# Side-chain replacements in a nanobody against archaeal peptidyl-tRNA hydrolase

The target was an archaeal peptidyl-tRNA hydrolase.

Target sequence: MQQETEKSYKQCIVIRADLKLTKGKAAVQAAHASILSYELAPIEDRERWKQQGQKKVVLKVYSLEELKKLRDAAEKLGLPCAIVEDAGLTEVPPGTVTALGIGPASAEEIDKVTGHLKLL

Starting nanobody, numbered sequentially along the chain: QVQLQESGGGLVQAGGSLRLSCTTSGFDSRTKIMSWFRQAPGEEREFVGAIRLARGVTDYADSVKGRFTISRDNAKNTFYLQMNSLKTEDTAVYYCAALSLPSRNSGFLEDYWGQGTQVTVSS

Predicted complex (target, then binder):
């Protein structure tokens, strides 16, 4: 039985649904976002997230403008975050911004940025 | 181009203090983190601490927490590592490094390293 839980850690990945990426391509963009934002996170937060099972949530937005607003909000809160551009071997032009990774960080803080978004 | 150069290393007695400098150039909005690492002879490079450039949030390895402090002087494009209560096991070459979001469509951060400065702590 769970007696007491330390604050929950998670990573959010935001995908541009307006780009209509195939499932495989979207999965690759999510993988890029996960690694990039992880490397920006403080070591203590990475370790707690890993110990808790590396919870990831994949969410969607429908424009570059929406994605950039989330990036700016995360930065304002001091959350690790990274924009992903496509490598140019997919159905979108090279340099297209496809995803945003946020965290790992406390779920409470991440929810201030992404709590209103829908799952992909 | 992102460039970093360390200075301020030297010989110091255990219990003493030393401040390292990392002079930087070429940072832009993609540069997110400045870090300090150290490497003793025959060992792998070890994380010491980092500062996130957007808000100045710092984190440190357990071995130096409470003794080392990272700061920056934007006017001089310089970061500092203040090392207090030095121990002989702090003896190493110290490196500053920067992490940037890639300028190419890549899934990897780009890292840039200085040449290192020697710190020797005598008993």
């Amino acid at each position: 039985m769970q007696q007491e839980t330390e604050k929950s850690y998670k990573q959010c990945i935001v995908i541009r649904a307006d780009l209509k990426l195939t499932k495989g391509k979207a999965a690759v963009q999510a993988a890029h976002a996960s690694i990039l934002s992880y490397e920006l996170a403080p070591i203590e937060d990475r370790e707690r997230w890993k110990q808790q099972g590396q919870k990831k949530v994949v969410l969607k937005v429908y424009s570059l403008e929406e994605l950039k607003k989330l990036r700016d909000a995360a930065e304002k809160l001091g959350l690790p975050c990274a924009i992903v551009e496509d490598a140019g071997l997919t159905e979108v032009p090279p340099g297209t911004v496809t995803a945003l990774g946020i965290g790992p960080a406390s779920a409470e803080e991440i929810d201030k940025v992404t709590g209103h978004l829908k799952l992909l | 181009q992102v460039q970093l150069q360390e200075s301020g290393g030297g010989l110091v007695q255990a219990g003493g203090s030393l401040r390292l400098s990392c002079t930087t150039s070429g940072f832009d909005s993609r540069t997110k983190i400045m870090s300090w690492f150290r490497q003793a002879p025959g060992e792998e490079r070890e994380f010491v601490g980092a500062i996130r450039l957007a808000r100045g949030v710092t984190d440190y390895a357990d071995s130096v927490k409470g003794r080392f402090t990272i700061s920056r002087d934007n006017a001089k494009n310089t970061f500092y590592l203040q090392m207090n209560s030095l121990k002989t096991e702090d003896t190493a070459v110290y490196y500053c490094a920067a992490l940037s979001l890639p300028s190419r469509n890549s899934g990897f951060l780009e890292d840039y390293w200085g040449q290192g400065t020697q710190v020797t702590v005598s008993s």

All structures and binding outcomes here were predicted, and none was checked by experiment.

## Round 1: p.Asp59Glu + p.Gly107Tyr

Together, p.Asp59Glu + p.Gly107Tyr came out ahead of the starting nanobody in the prediction. In CDR3, Gly107 had only grazed target His32 and Leu36. Tyrosine packed against target His32, Val84, Asp86 and Ala87, and hydrogen-bonded to Asp86 and the Ala87 backbone. In CDR2, the longer Glu59 kept aspartate's hydrogen bond to the target's Ile43 backbone and added packing on Pro42 and Ile43.

The credit could not be divided between the replacements. Both entered the template, the best design so far, on which each new round was built.

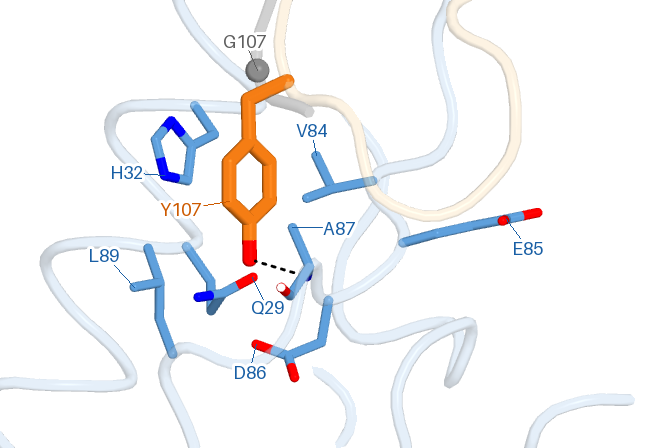
The p.Gly107Tyr site, with the old residue in gray, the new one in orange, and target residues including His32, Val84, Asp86 and Ala87 in blue. In every panel, a dashed line is a polar contact in that particular model; the text goes by what most predictions agree on, which may be fewer bonds.

## Round 2: p.Tyr107Trp

The replacement p.Tyr107Trp was predicted to be damaging. Tryptophan still lay against target His32, Asp86 and Ala87, but lost the Val84 contact and tyrosine's hydrogen bonds. A larger ring apparently could not stand in for a well-placed hydroxyl, and the template kept Tyr107.

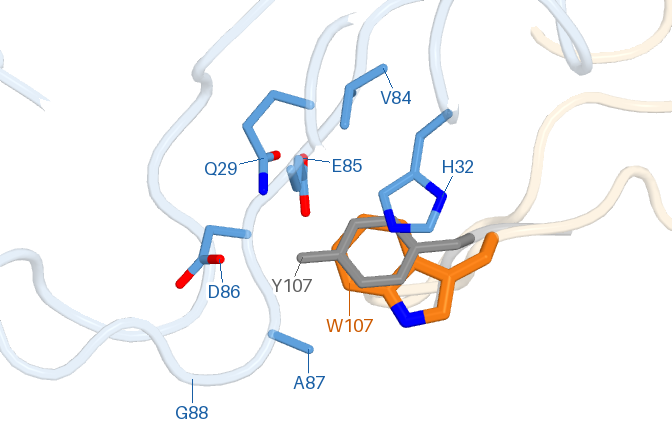
The p.Tyr107Trp site beside target His32, Val84, Asp86 and Ala87.

## Round 3: p.Arg104Asn

With p.Arg104Asn, the prediction was essentially unchanged. Arginine in CDR3 had rested on target Gly95, whereas the shorter asparagine only brushed Glu85 and Gly95. That packing seemed to contribute little, and the template stayed as it was.

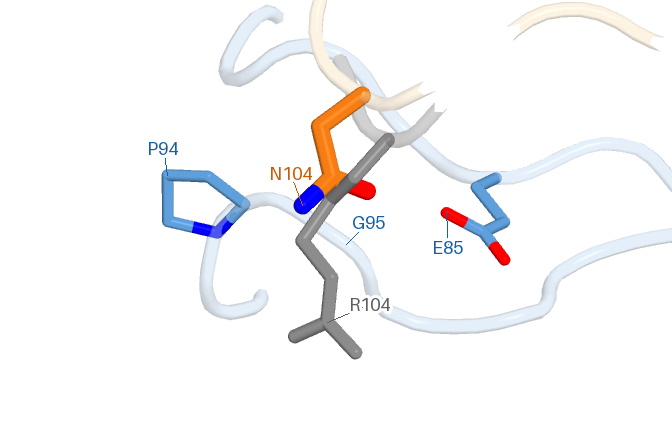
The p.Arg104Asn site with target Glu85, Pro94 and Gly95.

## Round 4: p.Lys32Arg + p.Asn105Ile

The pair p.Lys32Arg + p.Asn105Ile came out behind in the prediction and was dropped. In CDR1, arginine reproduced lysine's packing on target Leu40 and its salt bridge to Glu75. In CDR3, Asn105 had touched target Ala87 and hydrogen-bonded to the Gly95 backbone, while isoleucine, with its nonpolar side chain, found no lasting partner. Binder Leu101 also lost its packing on target Ala82, as did binder Tyr107 on target Asp86. These losses pointed toward position 105, although neither replacement was tested alone.

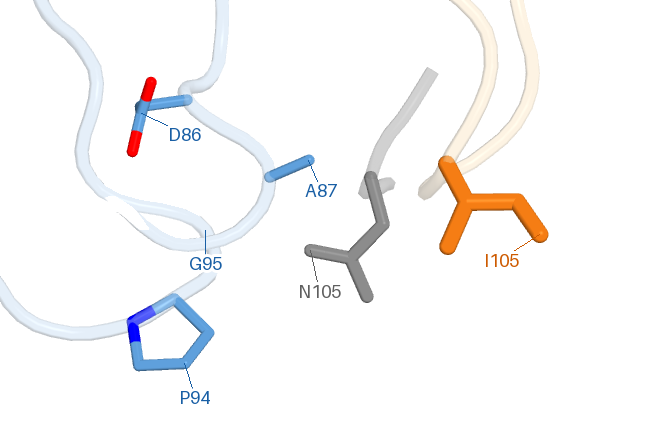
The p.Asn105Ile site near target Asp86, Ala87, Pro94 and Gly95.

## Round 5: p.Ile33Val + p.Leu101Pro

Combining p.Ile33Val + p.Leu101Pro was predicted to be severely damaging, so neither was kept. Ile33 in CDR1 had packed on target Leu40, and Leu101 in CDR3 on target Ala82. The variant could not be placed reliably on the target. Valine shortens a hydrophobic side chain and proline restricts the backbone, so either could have contributed.

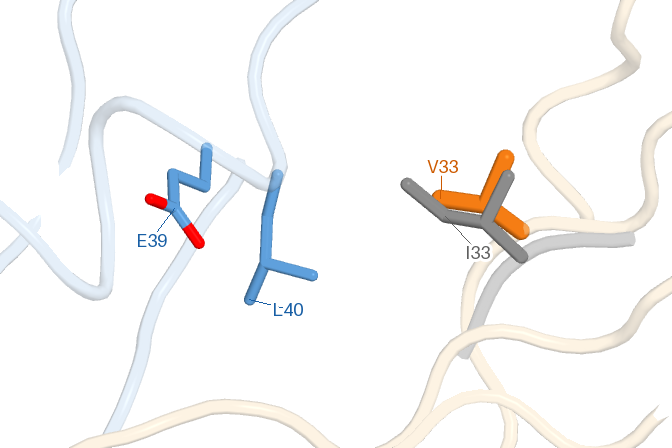
The p.Ile33Val site with target Glu39 and Leu40.

## Round 6: p.Tyr107Thr

The prediction put p.Tyr107Thr behind the template. Threonine reached only target His32, giving up the packing and hydrogen bonds around Val84, Asp86 and Ala87, and binder Asn105 lost its packing on target Ala87. A hydroxyl on so short a side chain probably could not span the gap. Tyrosine stayed.

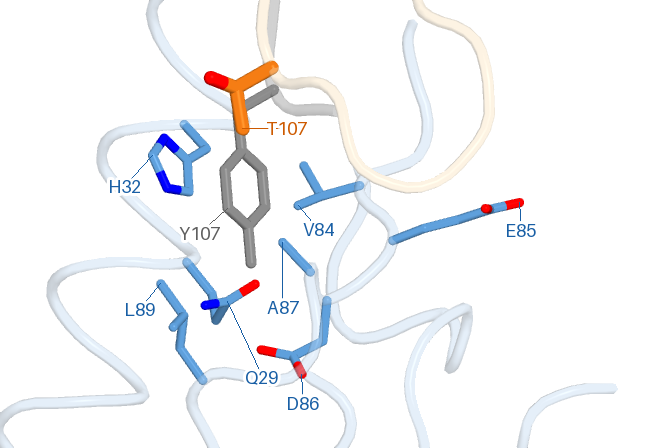
The p.Tyr107Thr site among target His32, Val84, Asp86 and Ala87.

## Round 7: p.Leu99Arg

The CDR3 replacement p.Leu99Arg was predicted to be advantageous and joined the template. Leucine had scarcely reached target Glu39 and Leu40, whereas arginine packed on Leu40 and hydrogen-bonded to the Glu39 backbone. Its long stem and polar tip apparently outweighed two costs: a like charge nearby on target Arg46, and lost packing between binder Asn105 and target Ala87.

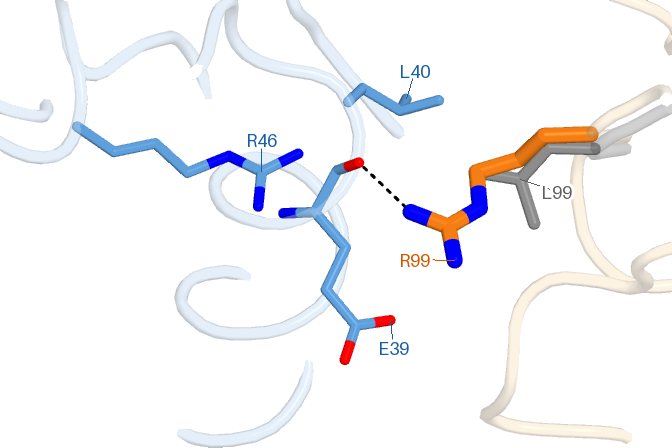
The p.Leu99Arg site with target Glu39, Leu40 and Arg46.

## Round 8: p.Ile33Tyr + p.Glu59Gln

The variant carrying p.Ile33Tyr + p.Glu59Gln fell far behind in the prediction and was set aside. In the template, Ile33 had touched target Leu40, while Glu59 had engaged target Pro42 and the Ile43 backbone. No dependable arrangement emerged for the variant, leaving it unclear whether the added bulk, the lost charge or both mattered.

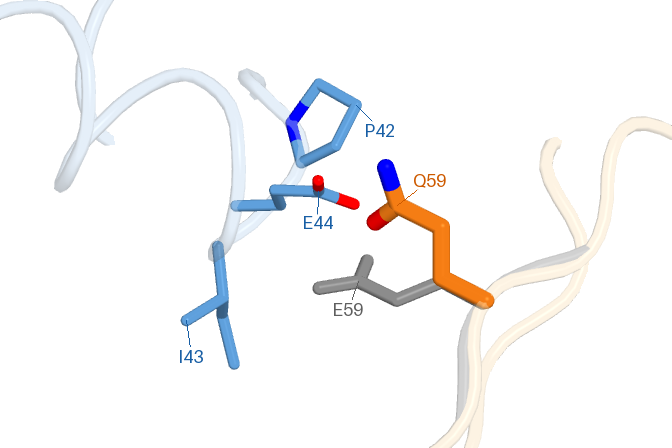
The p.Glu59Gln site with target Pro42, Ile43 and Glu44, shown with the variant laid onto the earlier design's pose.

## Round 9: p.Pro102Leu

On its own, p.Pro102Leu was predicted to be highly damaging. Proline had sat against target Leu36, but leucine held no stable contact, and neighboring binder Leu101 came off target Ala82. Proline's rigidity may have shaped this stretch of CDR3. A new salt bridge from binder Arg99 to target Glu39 did not compensate, and the template retained Pro102.

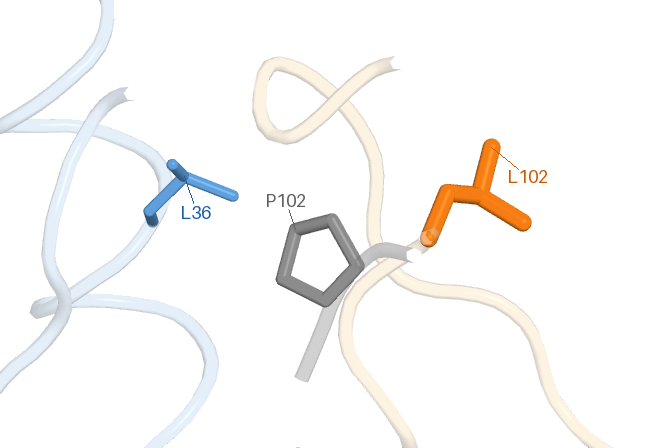
The p.Pro102Leu site beside target Leu36.

## Round 10: p.Leu109Asn

The replacement p.Leu109Asn came out ahead in the prediction and was carried forward. This CDR3 leucine had packed on the target's helical residues Leu36, Glu39 and Leu40. Asparagine still touched Leu36 and added hydrogen bonds to its backbone and to Glu39, while binder Arg99 gained packing on target Glu39. Despite its leucines, this target patch seemed to prefer a compact partner for its polar groups.

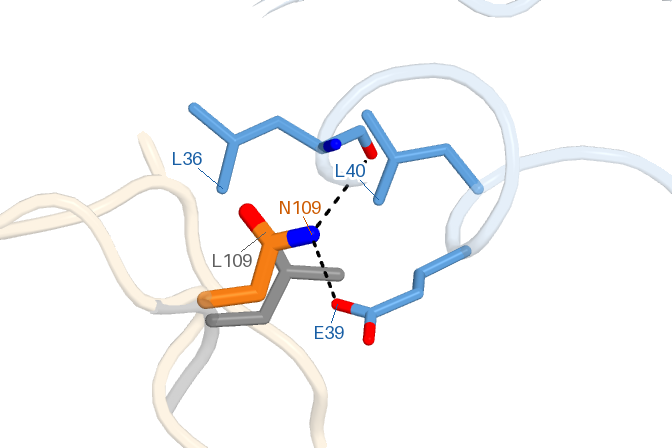
The p.Leu109Asn site with target Leu36, Glu39 and Leu40.

## Round 11: p.Leu101Tyr

Introducing p.Leu101Tyr left the design far behind in the prediction. Leucine's packing on target Ala82 gave way to glancing contacts with Leu40 and Arg71, and binder Arg99 stopped packing on target Glu39. The ring was probably too large for the space leucine had occupied, and the template was unchanged.

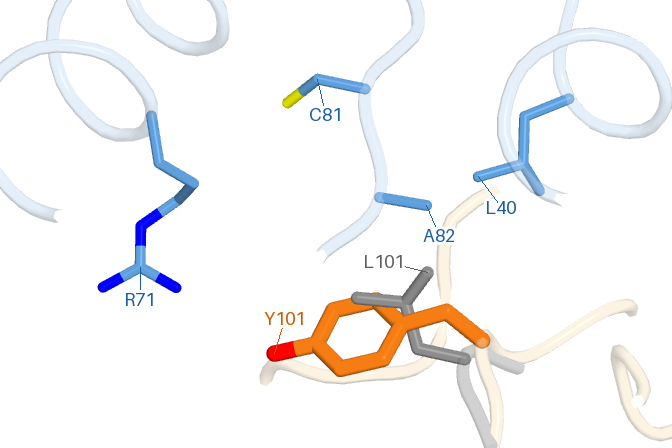
The p.Leu101Tyr site among target Leu40, Arg71, Cys81 and Ala82.

## Round 12: p.Asn109Phe

The prediction rated p.Asn109Phe as strongly damaging, so asparagine remained. Phenylalanine covered target Leu36, Glu39 and Leu40, as leucine once had, without asparagine's hydrogen bonds. Binder Arg99 also traded its packing and backbone hydrogen bond at target Glu39 for a salt bridge. The comparison suggested that hydrogen bonding mattered more here than hydrophobic coverage.

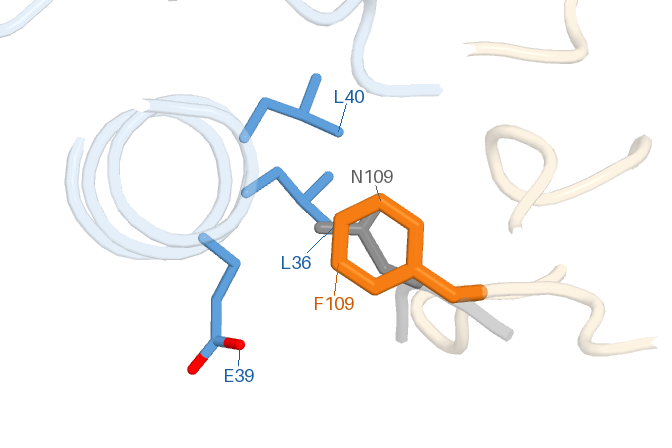
The p.Asn109Phe site beside target Leu36, Glu39 and Leu40.

## Round 13: p.Lys32Asn + p.Asn109Phe

The combination p.Lys32Asn + p.Asn109Phe came out far behind in the prediction and was discarded. It gave no trustworthy model of the complex. The replacements removed both the charge that had paired with target Glu75 and the amide that had bonded to target Leu36 and Glu39. Because phenylalanine alone had already been very damaging, the share due to position 32 was unknown.

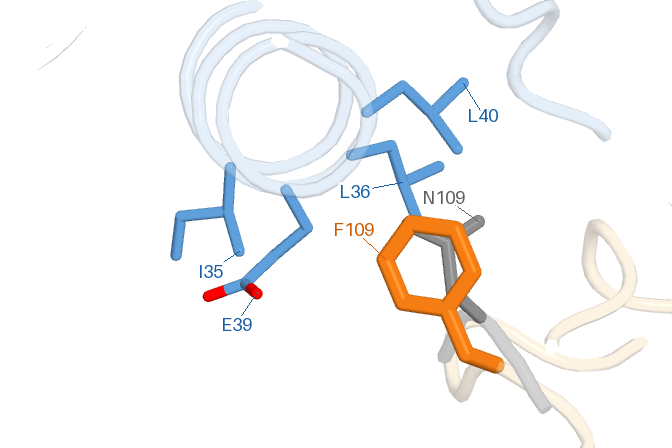
The p.Asn109Phe site with target Ile35, Leu36, Glu39 and Leu40.

## Round 14: p.Lys32Leu

The single replacement p.Lys32Leu was predicted to be severely damaging. Leucine preserved the packing on target Leu40 but could not form the salt bridge to Glu75. Packing also disappeared between binder Arg55 and target Gly78, and between binder Arg99 and target Glu39. Lysine, which was kept, probably helped anchor the interface through its charge.

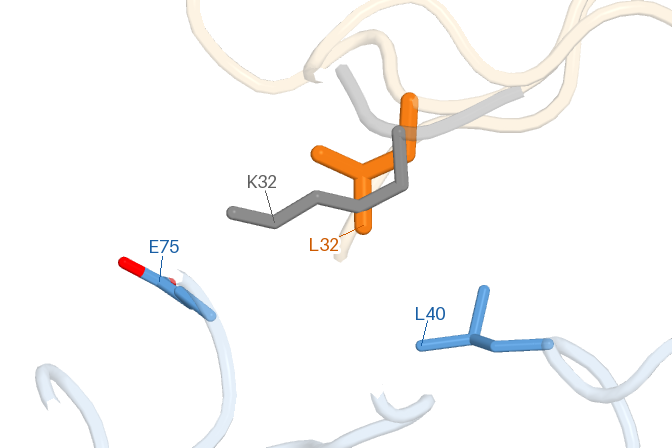
The p.Lys32Leu site with target Leu40 and Glu75.

## Round 15: p.Arg52Tyr

In CDR2, p.Arg52Tyr was predicted to be advantageous and became part of the template. Arginine had hydrogen-bonded to the target's Leu40 backbone and touched Pro42, while tyrosine packed on Ala41 and Pro42. Aromatic rings often sit well against proline.

Nearby, binder Ala54 gained packing on target Gly78, binder Arg55 a salt bridge to target Glu109, and binder Glu59 a hydrogen bond to the target's Glu44 backbone. Binder Arg55 and Asn109 lost packing on target Leu77 and Leu36, respectively. The benefit may therefore have come partly from CDR2 settling differently.

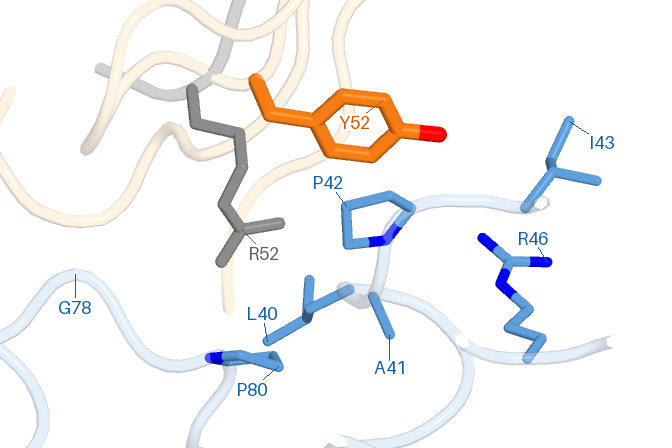
The p.Arg52Tyr site near target Leu40, Ala41, Pro42 and Gly78.

## Round 16: p.Glu59Trp + p.Tyr107Ser

With p.Glu59Trp + p.Tyr107Ser, the design came out far behind in the prediction, and the template stood. The variant had no reliable placement. Serine probably lacked tyrosine's reach toward target Asp86 and Ala87, and tryptophan may have disrupted glutamate's bonds to the target backbone at Ile43 and Glu44, but the effects could not be separated.

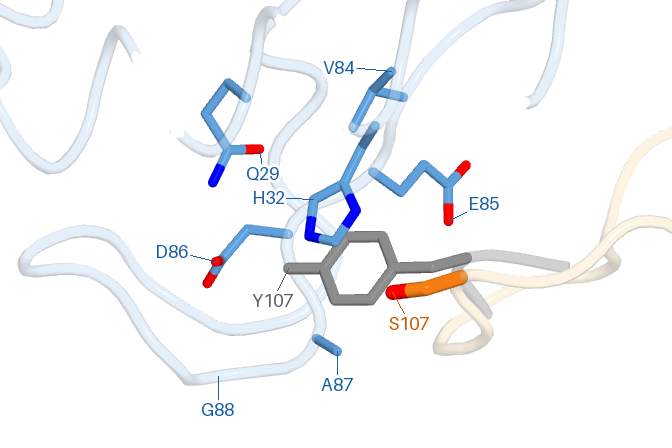
The p.Tyr107Ser site among target His32, Val84, Asp86 and Ala87.

## Round 17: p.Arg104His

The replacement p.Arg104His was predicted to be tolerated, finishing about level with the template, and was not adopted. Arginine by now only skimmed target Glu85, whereas histidine hydrogen-bonded to it. The extra bond brought no evident benefit, again suggesting a peripheral position.

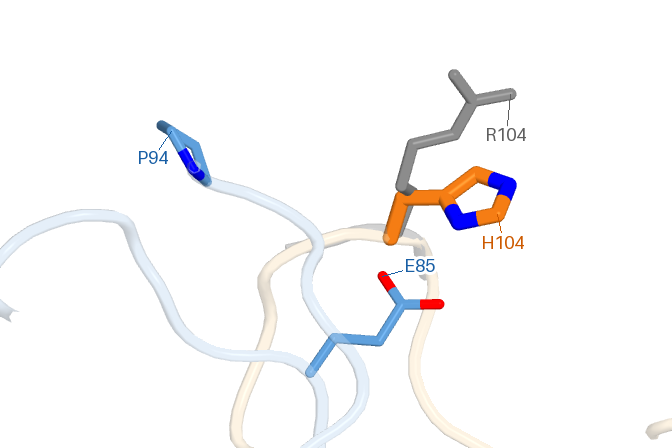
The p.Arg104His site with target Glu85 and Pro94.

## Round 18: p.Tyr52Trp + p.Glu59Leu

Jointly, p.Tyr52Trp + p.Glu59Leu were predicted to be very damaging and were not kept. The complex could not be modelled with confidence. Tryptophan may have crowded tyrosine's place on target Ala41 and Pro42, and leucine's side chain could not hydrogen-bond to the target backbone at Ile43 and Glu44. Neither explanation was tested separately.

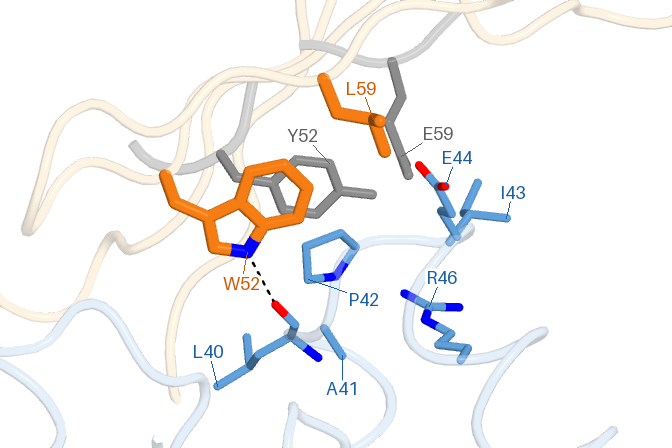
The p.Tyr52Trp + p.Glu59Leu sites with target Ala41, Pro42, Ile43 and Glu44.

## The design with p.Arg52Tyr + p.Asp59Glu + p.Leu99Arg + p.Gly107Tyr + p.Leu109Asn

The template from round 15 ranked best overall. It came out far ahead of the start in the prediction, with a confidently modelled interface.

Final sequence: QVQLQESGGGLVQAGGSLRLSCTTSGFDSRTKIMSWFRQAPGEEREFVGAIYLARGVTEYADSVKGRFTISRDNAKNTFYLQMNSLKTEDTAVYYCAARSLPSRNSYFNEDYWGQGTQVTVSS

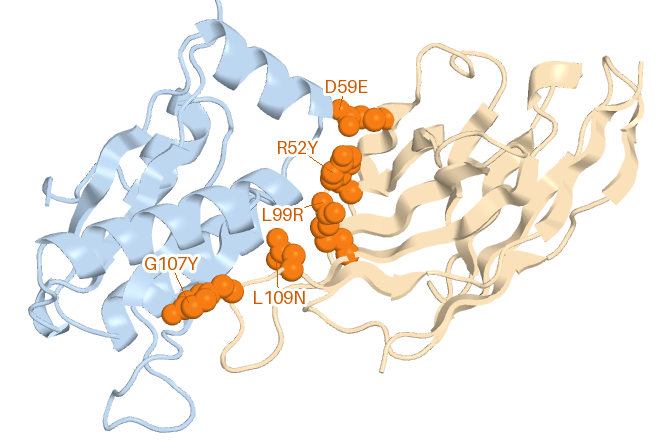
The whole final complex, with the target in pale blue, the binder in pale orange and the side chains that differ from the start as orange spheres.

## What the predictions favored

Along the target helix bearing Leu36, Glu39 and Leu40, the predictions favored hydrogen-bonding side chains, a long arginine at binder position 99 and a compact asparagine at 109, alongside packing from binder Ile33 and Pro102. They also favored a positive charge at binder position 32, facing target Glu75.

Around target Pro42 and Ile43, the preferred binder offered a tyrosine ring at 52, framework Phe47, and a glutamate at 59 that bonded to the backbone, although 59 was never varied alone. Toward the target's Ala82 to Ala87 stretch, it presented leucine at 101 and tyrosine at 107, whose combination of reach and hydrogen bonding neither tryptophan nor threonine matched. Binder position 104 accepted both alternatives tried.

The predictions argued against removing the binder's charge at 32, placing a bulky ring at 101, exchanging proline for leucine at 102, or putting large hydrophobic side chains at 109.